# A nanobody against a halobacterial iron-sulfur protein

The surface this binder covers is mostly loops, with a short helical stretch, and mixes hydrophobic, polar and charged side chains. It belongs to a high potential iron-sulfur proteins family profile domain-containing protein from Halobacteria.

Target sequence, possibly a single domain: MAAGPSRPRRPRRRRSRRVRPGAVPEAYATATSLDGTQRNPDSLSSQEAVSYQDEPSEGRQCSTCRYYIEDKNGDGVGACAIVAGEIAPEGYCVSYVEYEG

Starting nanobody: AVQLQASGGGFVQPGGSLRLSCAASGFPVQYFNMGWFRQAPGKEREFVSAIMVLGDSTYYADSVKGRFTISRDNSKNTVYLQMNSLRAEDTATYYCAAGPPLRDDYDDEGAYLYWGQGTQVTVSS

Computed backbone of the complex, before any changes:
């Protein structure tokens, strides 16, 4: 889609990739987030419970959250150590805590 | 769906003890700030106690310090309020609440997103 010029600065062709709110690929099941929190599949919030959205909120987004698990399978989406399902790096939820590196 | 269920209230004589429970569903309690508030008839709802995600800290209103203890049991997804040395002034409906971990205003009702139904505590001779 040549959706339009003045937007050649958009590197992704498939914008707003839908995340799957259910199970994640195996690589994420017990993976470790940016701050070292290990994911426990038996102890996760649903995306609904944390008001997950696939857009940032006030400059805050999952990719800068302490609980974020970076893309491990090349799909352009990641996971969260404390929230179920796939997580967009530009997403957000009410459990957001900035990762301070 | 998110639900908080407060229980454990009842009638007790002054000096007695009660343990309130707040069972959560839809999210693990360890990742939310959890608070207890109370409201006596004709009064504003007031802060009682909180347990915070960041720093794993506990806080208490001055009127309950040394008598009440907040705790959580992650395996039961439940937060407790142990109330000892109860006084008539502790008579109220007690509410549990859950809020985002970035809020540090633990004694403000606005810091909490989800609220349980109350449980009645009556301290009377």
């Amino acid at each position: 889609m040549a959706a339009g010029p003045s937007r050649p600065r958009r590197p992704r062709r498939r914008r707003s990739r839908r995340v799957r709110p259910g199970a994640v690929p195996e690589a994420y099941a017990t993976a470790t987030s940016l701050d070292g929190t290990q994911r426990n599949p038996d102890s996760l919030s649903s995306q609904e419970a944390v008001s997950y959205q696939d857009e940032p909120s006030e400059g805050r987004q999952c990719s800068t959250c302490r609980y974020y698990i970076e893309d491990k399978n090349g799909d352009g989406v990641g996971a969260c150590a404390i929230v179920a399902g796939e997580i967009a790096p530009e997403g957000y939820c009410v459990s957001y805590v900035e990762y301070e590196g | 769906a998110v639900q908080l269920q407060a229980s454990g209230g009842g009638f007790v004589q002054p000096g007695g003890s009660l343990r309130l429970s707040c069972a959560a569903s839809g999210f693990p309690v360890q990742y939310f700030n959890m608070g207890w508030f109370r409201q006596a008839p004709g009064k504003e709802r007031e802060f009682v106690s909180a347990i915070m995600v960041l720093g794993d800290s506990t806080y208490y209103a001055d009127s309950v310090k040394g008598r009440f203890t907040i705790s959580r049991d992650n395996s039961k997804n439940t937060v407790y309020l142990q109330m000892n040395s109860l006084r008539a002034e502790d008579t109220a409906t007690y509410y549990c609440a859950a809020g985002p971990p970035l809020r540090d205003d633990y004694d403000d009702e606005g810091a909490y997103l989800y609220w349980g139904q109350g449980t009645q505590v009556t301290v009377s001779s």

All structures here are predicted, and every statement about binding is computed from their interfaces rather than measured. Residues are numbered sequentially along each chain, not by an antibody scheme. Each trial modifies the parent sequence, meaning the best design so far.

## The binder's CDR loops

What does leucine in place of Phe32 do in CDR1? The starting design cannot be placed reliably on the target, so none of its residues has known partners. Predicted binding is reduced. The variant's position is also uncertain, leaving no contacts to explain why.

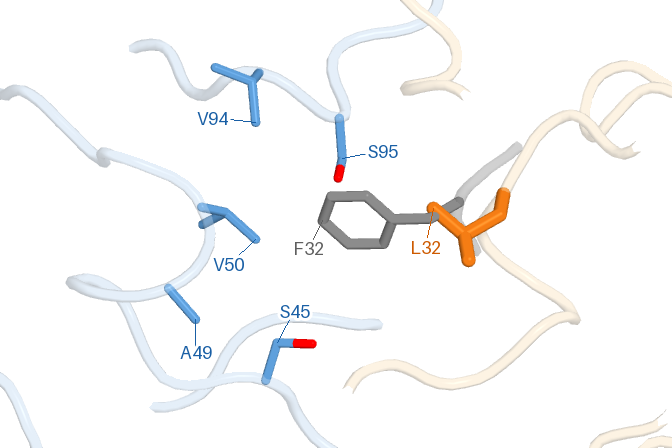
Leucine (orange) in place of binder Phe32 (gray), with target residues including Val50 and Val94 in blue. These views use one predicted model apiece and draw its polar contacts as dashes; some don't hold up in repeat predictions, and the text doesn't count them.

What happens with arginine in place of Gly26 in CDR1, aspartate in place of Leu54 in CDR2 and lysine in place of Leu113 in CDR3? This variant is predicted to bind more weakly. It has no dependable placement, and the effects of the added charges cannot be separated.

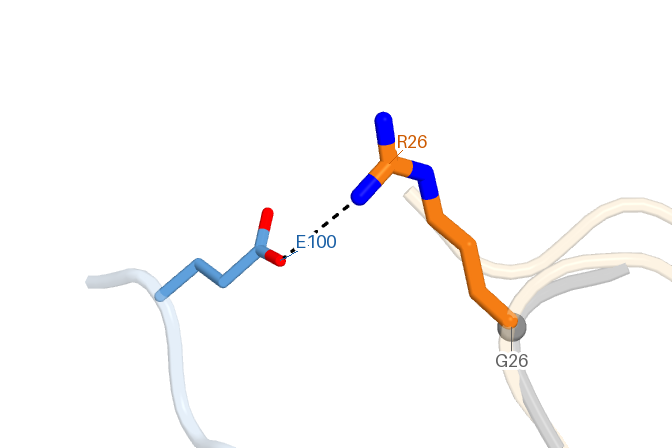
Arginine in place of binder Gly26, with target Glu100 and the old binder overlaid on the new pose.

How does serine in place of Tyr114 fare in CDR3? It is predicted to destabilize the complex. An aromatic ring is gone, but the model is too uncertain to show its role.

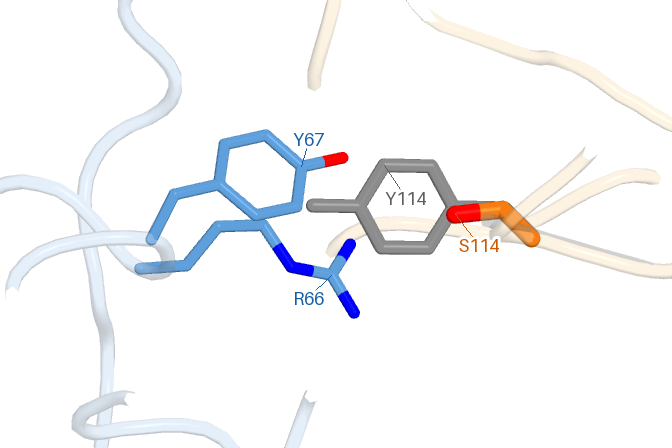
Serine in place of binder Tyr114, with target Arg66 and Tyr67 and the old binder overlaid on the new pose.

Does tryptophan in place of Leu102, also in CDR3, matter? Predicted binding is essentially unchanged. The larger hydrophobic side chain leaves the binder's position unresolved and is not kept.

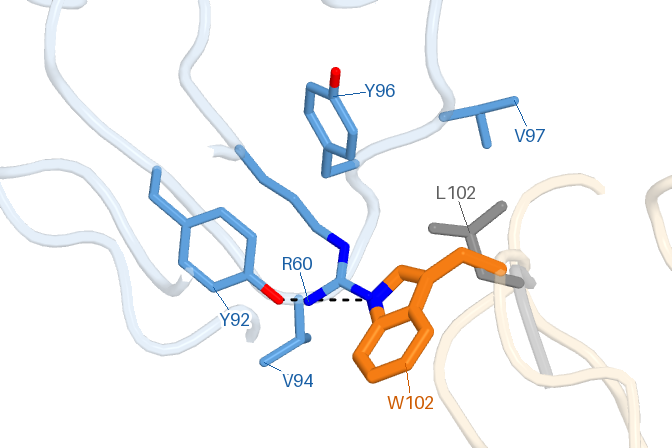
Tryptophan in place of binder Leu102, with target Arg60, Tyr92, Val94, Tyr96 and Val97.

What about valine in place of nearby Pro100? Predicted binding stays about the same, so proline remains. Removing its backbone constraint yields no clear binding mode.

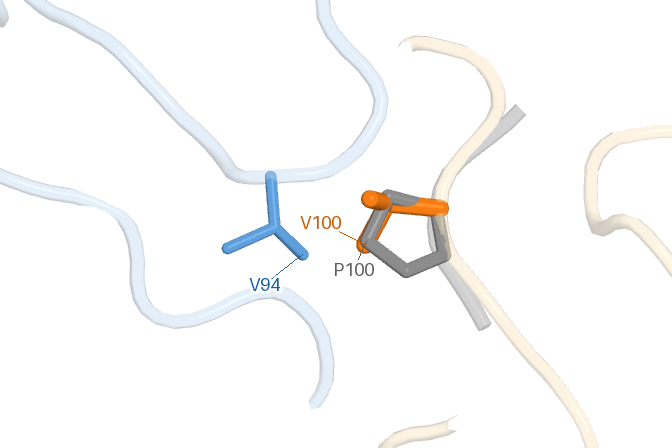
Valine in place of binder Pro100, with target Val94.

How do arginine in place of Gly26, leucine in place of Tyr31 and isoleucine in place of Leu54 act together across CDR1 and CDR2? They reduce predicted binding. Without trustworthy contacts, the cause stays open.

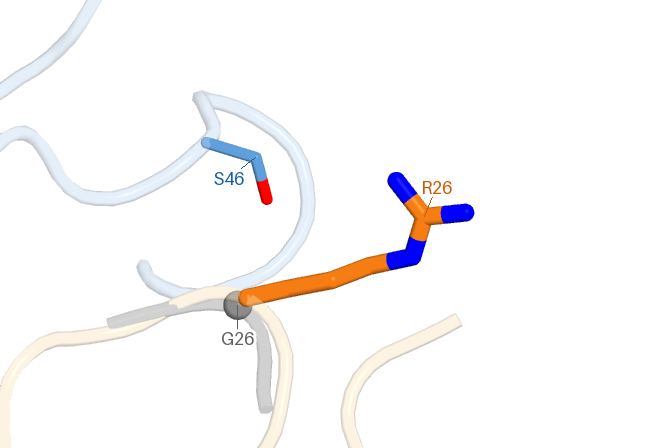
Arginine in place of binder Gly26, with target Ser46 and the old binder overlaid on the new pose.

What follows from leucine in place of Pro28, arginine in place of Tyr31 and arginine in place of Leu102? The nanobody is predicted to bind more weakly. Added positive charge may suit this arginine-rich target poorly, but there is no reliable geometry to support that guess.

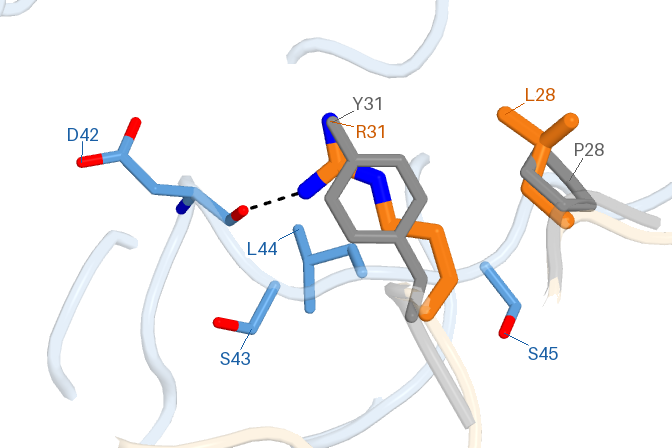
Arginine in place of binder Tyr31 and leucine in place of Pro28, with target Asp42 through Ser45 and the old binder overlaid on the new pose.

What does asparagine in place of Gly26 do alone? Predicted binding falls, and the starting design is still the parent sequence. The placement remains too doubtful to suggest a reason.

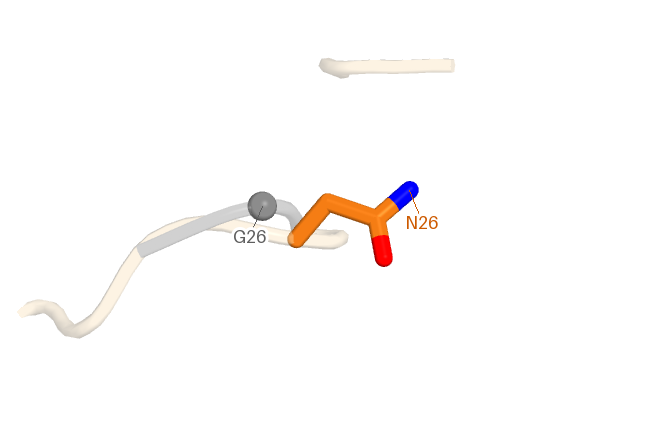
Asparagine in place of binder Gly26, with the old binder overlaid on the new pose and no target residue close enough to draw.

How does glutamate in place of Leu102 fare? The variant is predicted to bind far more tightly and becomes the parent sequence. The binder now has a defined position, in which Glu102 forms a salt bridge with target Arg60, lies against target Tyr96 and Val97, and hydrogen-bonds to the backbone of target Glu98. Charge pairing probably supplies an anchor that neither leucine nor tryptophan can offer.

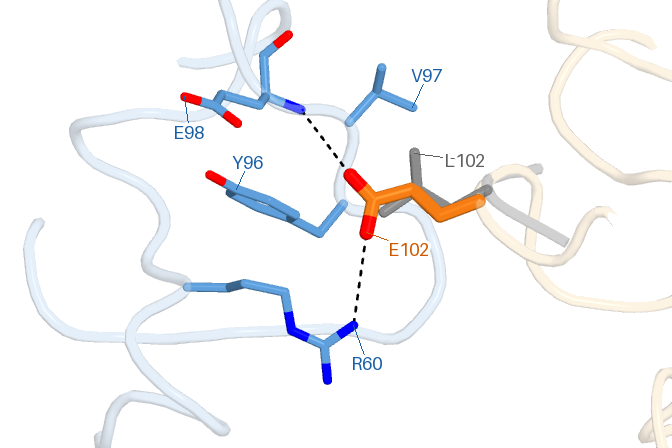
Glutamate in place of binder Leu102, with target Arg60, Tyr96, Val97 and Glu98.

## The target loops around Arg60, Tyr67 and Val97

What comes of phenylalanine in place of Tyr31, alanine in place of Pro101 and glutamine in place of Glu102? In the parent sequence, Tyr31 rests on target Tyr67 and Ile82, Pro101 rests on target Ser95 and Val97, and Glu102 pairs with target Arg60.

Predicted binding is greatly reduced. Gln102 hydrogen-bonds to target Tyr92 instead, Phe31 keeps only Ile82, and Ala101 merely grazes target Val94 and Val97. Binder Phe32 also loses Val94. The missing salt bridge is a plausible cause, though thinner packing may contribute.

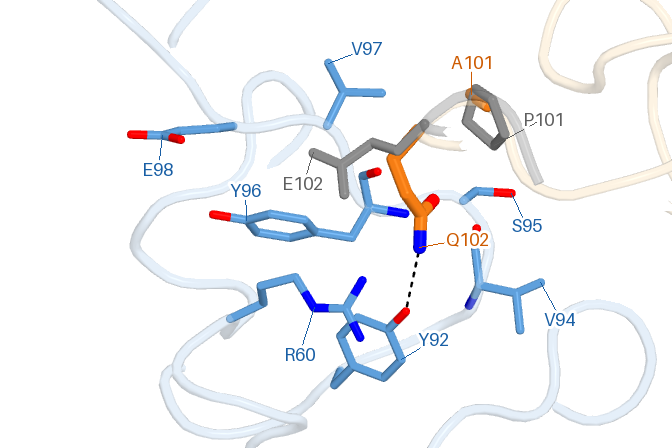
Glutamine in place of binder Glu102 and alanine in place of Pro101, with target residues including Arg60, Tyr92 and Val97.

What if phenylalanine in place of Tyr31 and glutamine in place of Glu102 come instead with phenylalanine in place of Leu54, which contacts target Val97? Again the design is predicted to bind far more weakly. Phe54 retains Val97, and Gln102 hydrogen-bonds to target Tyr92 and the Val94 backbone. Both trials lose the salt bridge, the Tyr67 contact and Phe32's packing on Val94, which implicates the shared substitutions without distinguishing between them.

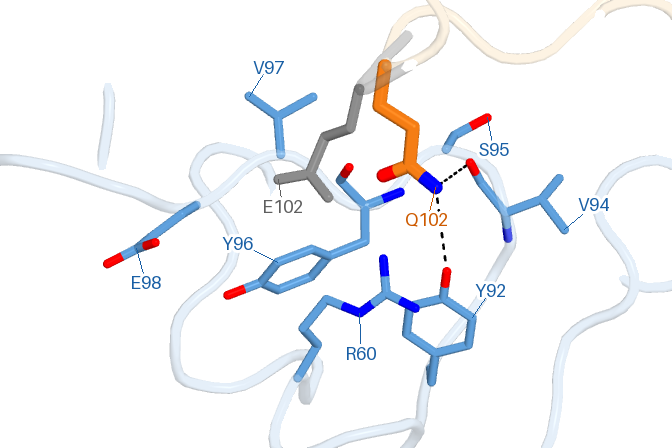
Glutamine in place of binder Glu102, with target residues including Arg60, Tyr92 and Val94.

## The target's short helix, its adjoining loop and Val94

What does arginine in place of Gly26 do alone, where glycine lightly brushes target Leu44, Ser45, Ser46 and Ala49? It is predicted to destabilize the complex. Arginine makes the same faint contacts, so these do not explain the loss.

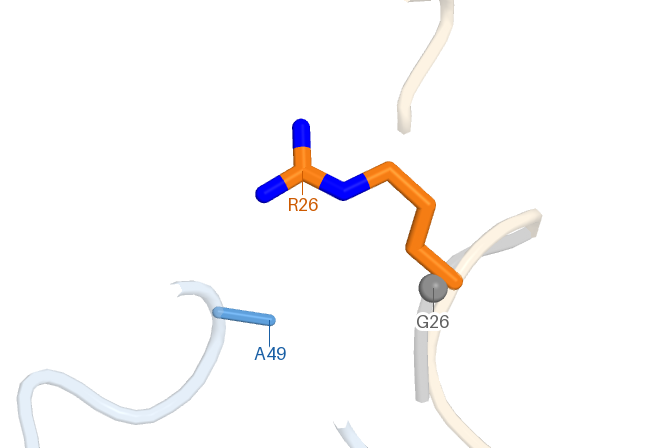
Arginine in place of binder Gly26, with target Ala49.

How does histidine in place of Phe32 fare, given that phenylalanine sits against target Val50 and Val94? Predicted binding drops sharply, and the binder can no longer be placed with confidence. A smaller, polar ring probably makes a poor partner for these nonpolar valines.

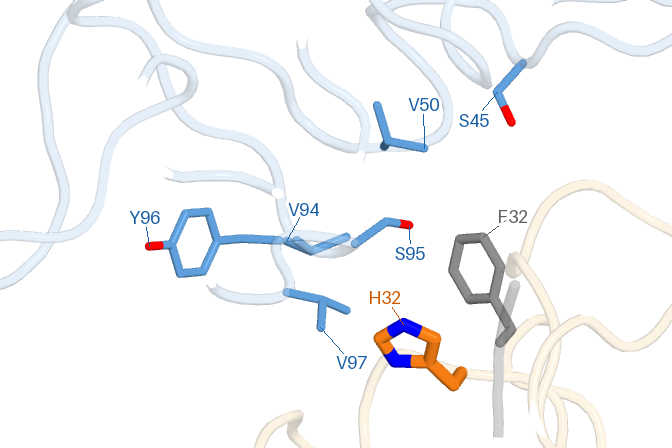
Histidine in place of binder Phe32, with target residues including Val50 and Val94.

What about methionine in place of Tyr114, which hydrogen-bonds to the backbone of target Ala49? The variant is predicted to bind much more weakly, and its position becomes uncertain. Methionine lacks the hydroxyl, while the serine tried earlier lacks the reach, suggesting that this site needs both.

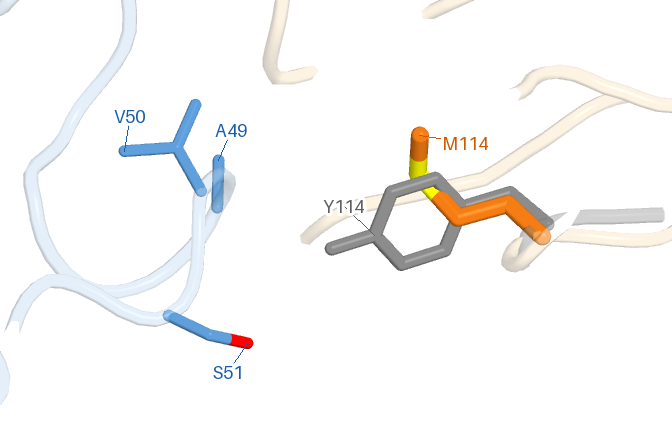
Methionine in place of binder Tyr114, with target Ala49, Val50 and Ser51.

What results from arginine in place of Gly26, asparagine in place of Pro28 and methionine in place of Leu113? Gly26 skims the target near Ser46, Pro28 leans on target Leu44 and Ser45, and Leu113 meets target Val94.

Predicted binding is improved, and all three substitutions enter the parent sequence. Arg26 forms a salt bridge with target Glu48, while its backbone hydrogen-bonds to the backbone and side chain of target Ser46. Asn28 hydrogen-bonds to the backbone of target Ser43 and, through its own backbone, to Ser45. Met113 keeps the Val94 contact, although binder Glu102 no longer lies against target Tyr96 and Val97.

Since Arg26 alone reduces predicted binding, its contacts seem to depend on the accompanying substitutions. Replacing proline may let CDR1 settle along the target's serines, but this trial isolates no single contribution.

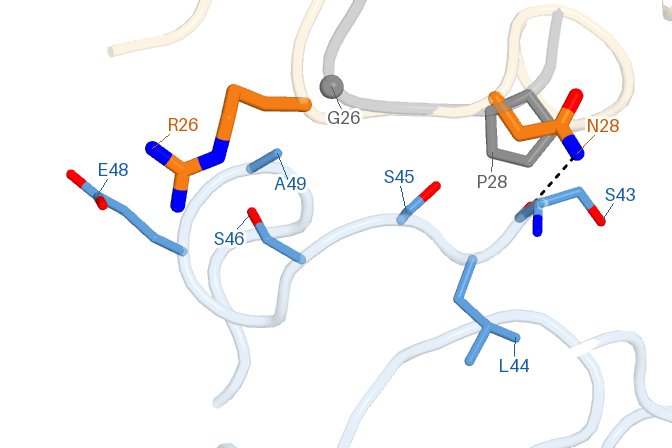
Arginine in place of binder Gly26 and asparagine in place of Pro28, with target residues including Ser43, Ser45, Ser46 and Glu48.

How do histidine in place of Arg26, leucine in place of Phe32 and leucine in place of Pro100 combine? Arg26 engages target Ser46 and Glu48, Phe32 covers target Val50 and Val94, and Pro100 also touches Val94.

Together they are predicted to destabilize the complex greatly. His26 retains only the backbone-to-backbone bond with Ser46, and Leu32 contacts target Val94 and Ser95 but loses Val50. Leu100 stays on Val94, and binder Tyr31 gains a hydrogen bond from its backbone to Ser95. The lost charge pair, the lost aromatic packing or both could be responsible.

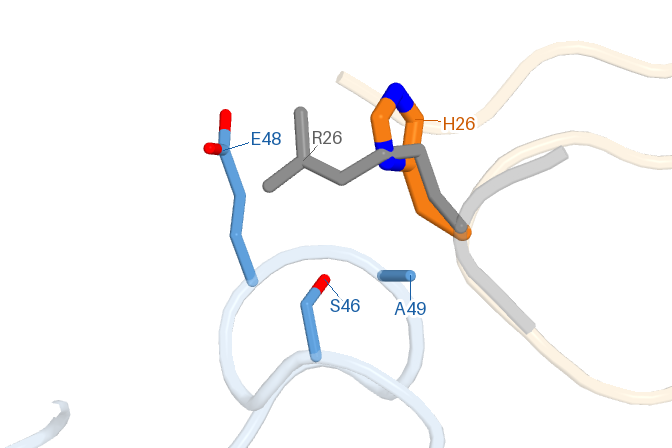
Histidine in place of binder Arg26, with target Ser46, Glu48 and Ala49.

What does histidine in place of Phe27 do, where the original ring only grazes target Ser45 and Ala49? Predicted binding is much reduced. Histidine keeps those slight contacts, but binder Val2 loses its packing on Ala49, and the Arg26 backbone loses its bond to the side chain of target Ser46. Phe27 may therefore support the shape of CDR1 from within.

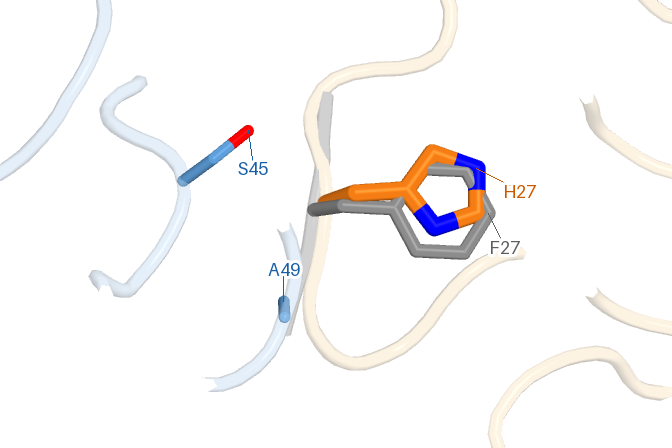
Histidine in place of binder Phe27, with target Ser45 and Ala49.

## The whole interface

The best design carries arginine in place of Gly26, asparagine in place of Pro28, glutamate in place of Leu102 and methionine in place of Leu113. It is predicted to bind far more tightly than the starting nanobody, with moderate confidence in the modelled interface.

Its sequence: AVQLQASGGGFVQPGGSLRLSCAASRFNVQYFNMGWFRQAPGKEREFVSAIMVLGDSTYYADSVKGRFTISRDNSKNTVYLQMNSLRAEDTATYYCAAGPPERDDYDDEGAYMYWGQGTQVTVSS

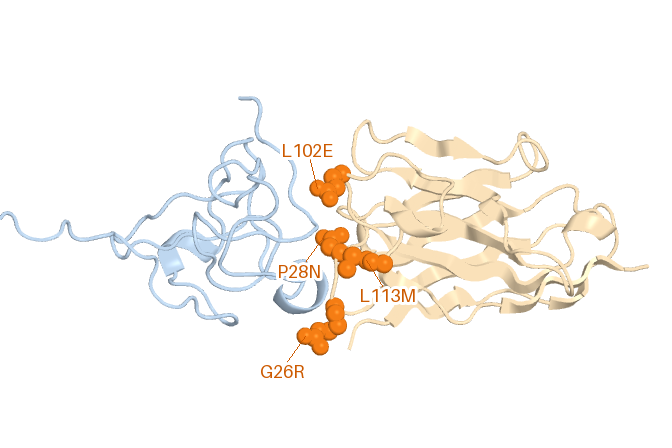
The final complex, with the target pale blue, the binder pale orange and side chains that differ from the start as orange spheres.

The predictions favor a hydrophobic center flanked by charge pairs. The clearest preference is for a negative side chain at binder position 102, facing target Arg60. Arg26 facing target Glu48 and Asn28 along the serine loop are favored as part of a set with Met113.

In the center, binder Phe32, Pro100 and Met113 cover target Val94, with Phe32 also reaching Val50. Binder Leu54 and Pro101 cover target Val97, and binder Tyr31 meets target Tyr67 and Ile82. The predictions favor keeping phenylalanine at binder positions 27 and 32, and tyrosine at 114 to reach the backbone of target Ala49.

They argue against histidine at 27 or 32, leucine at 32, serine or methionine at 114, and arginine or asparagine introduced alone at 26. Giving up the charge at 102 also looks costly, although glutamine appears there only alongside other substitutions.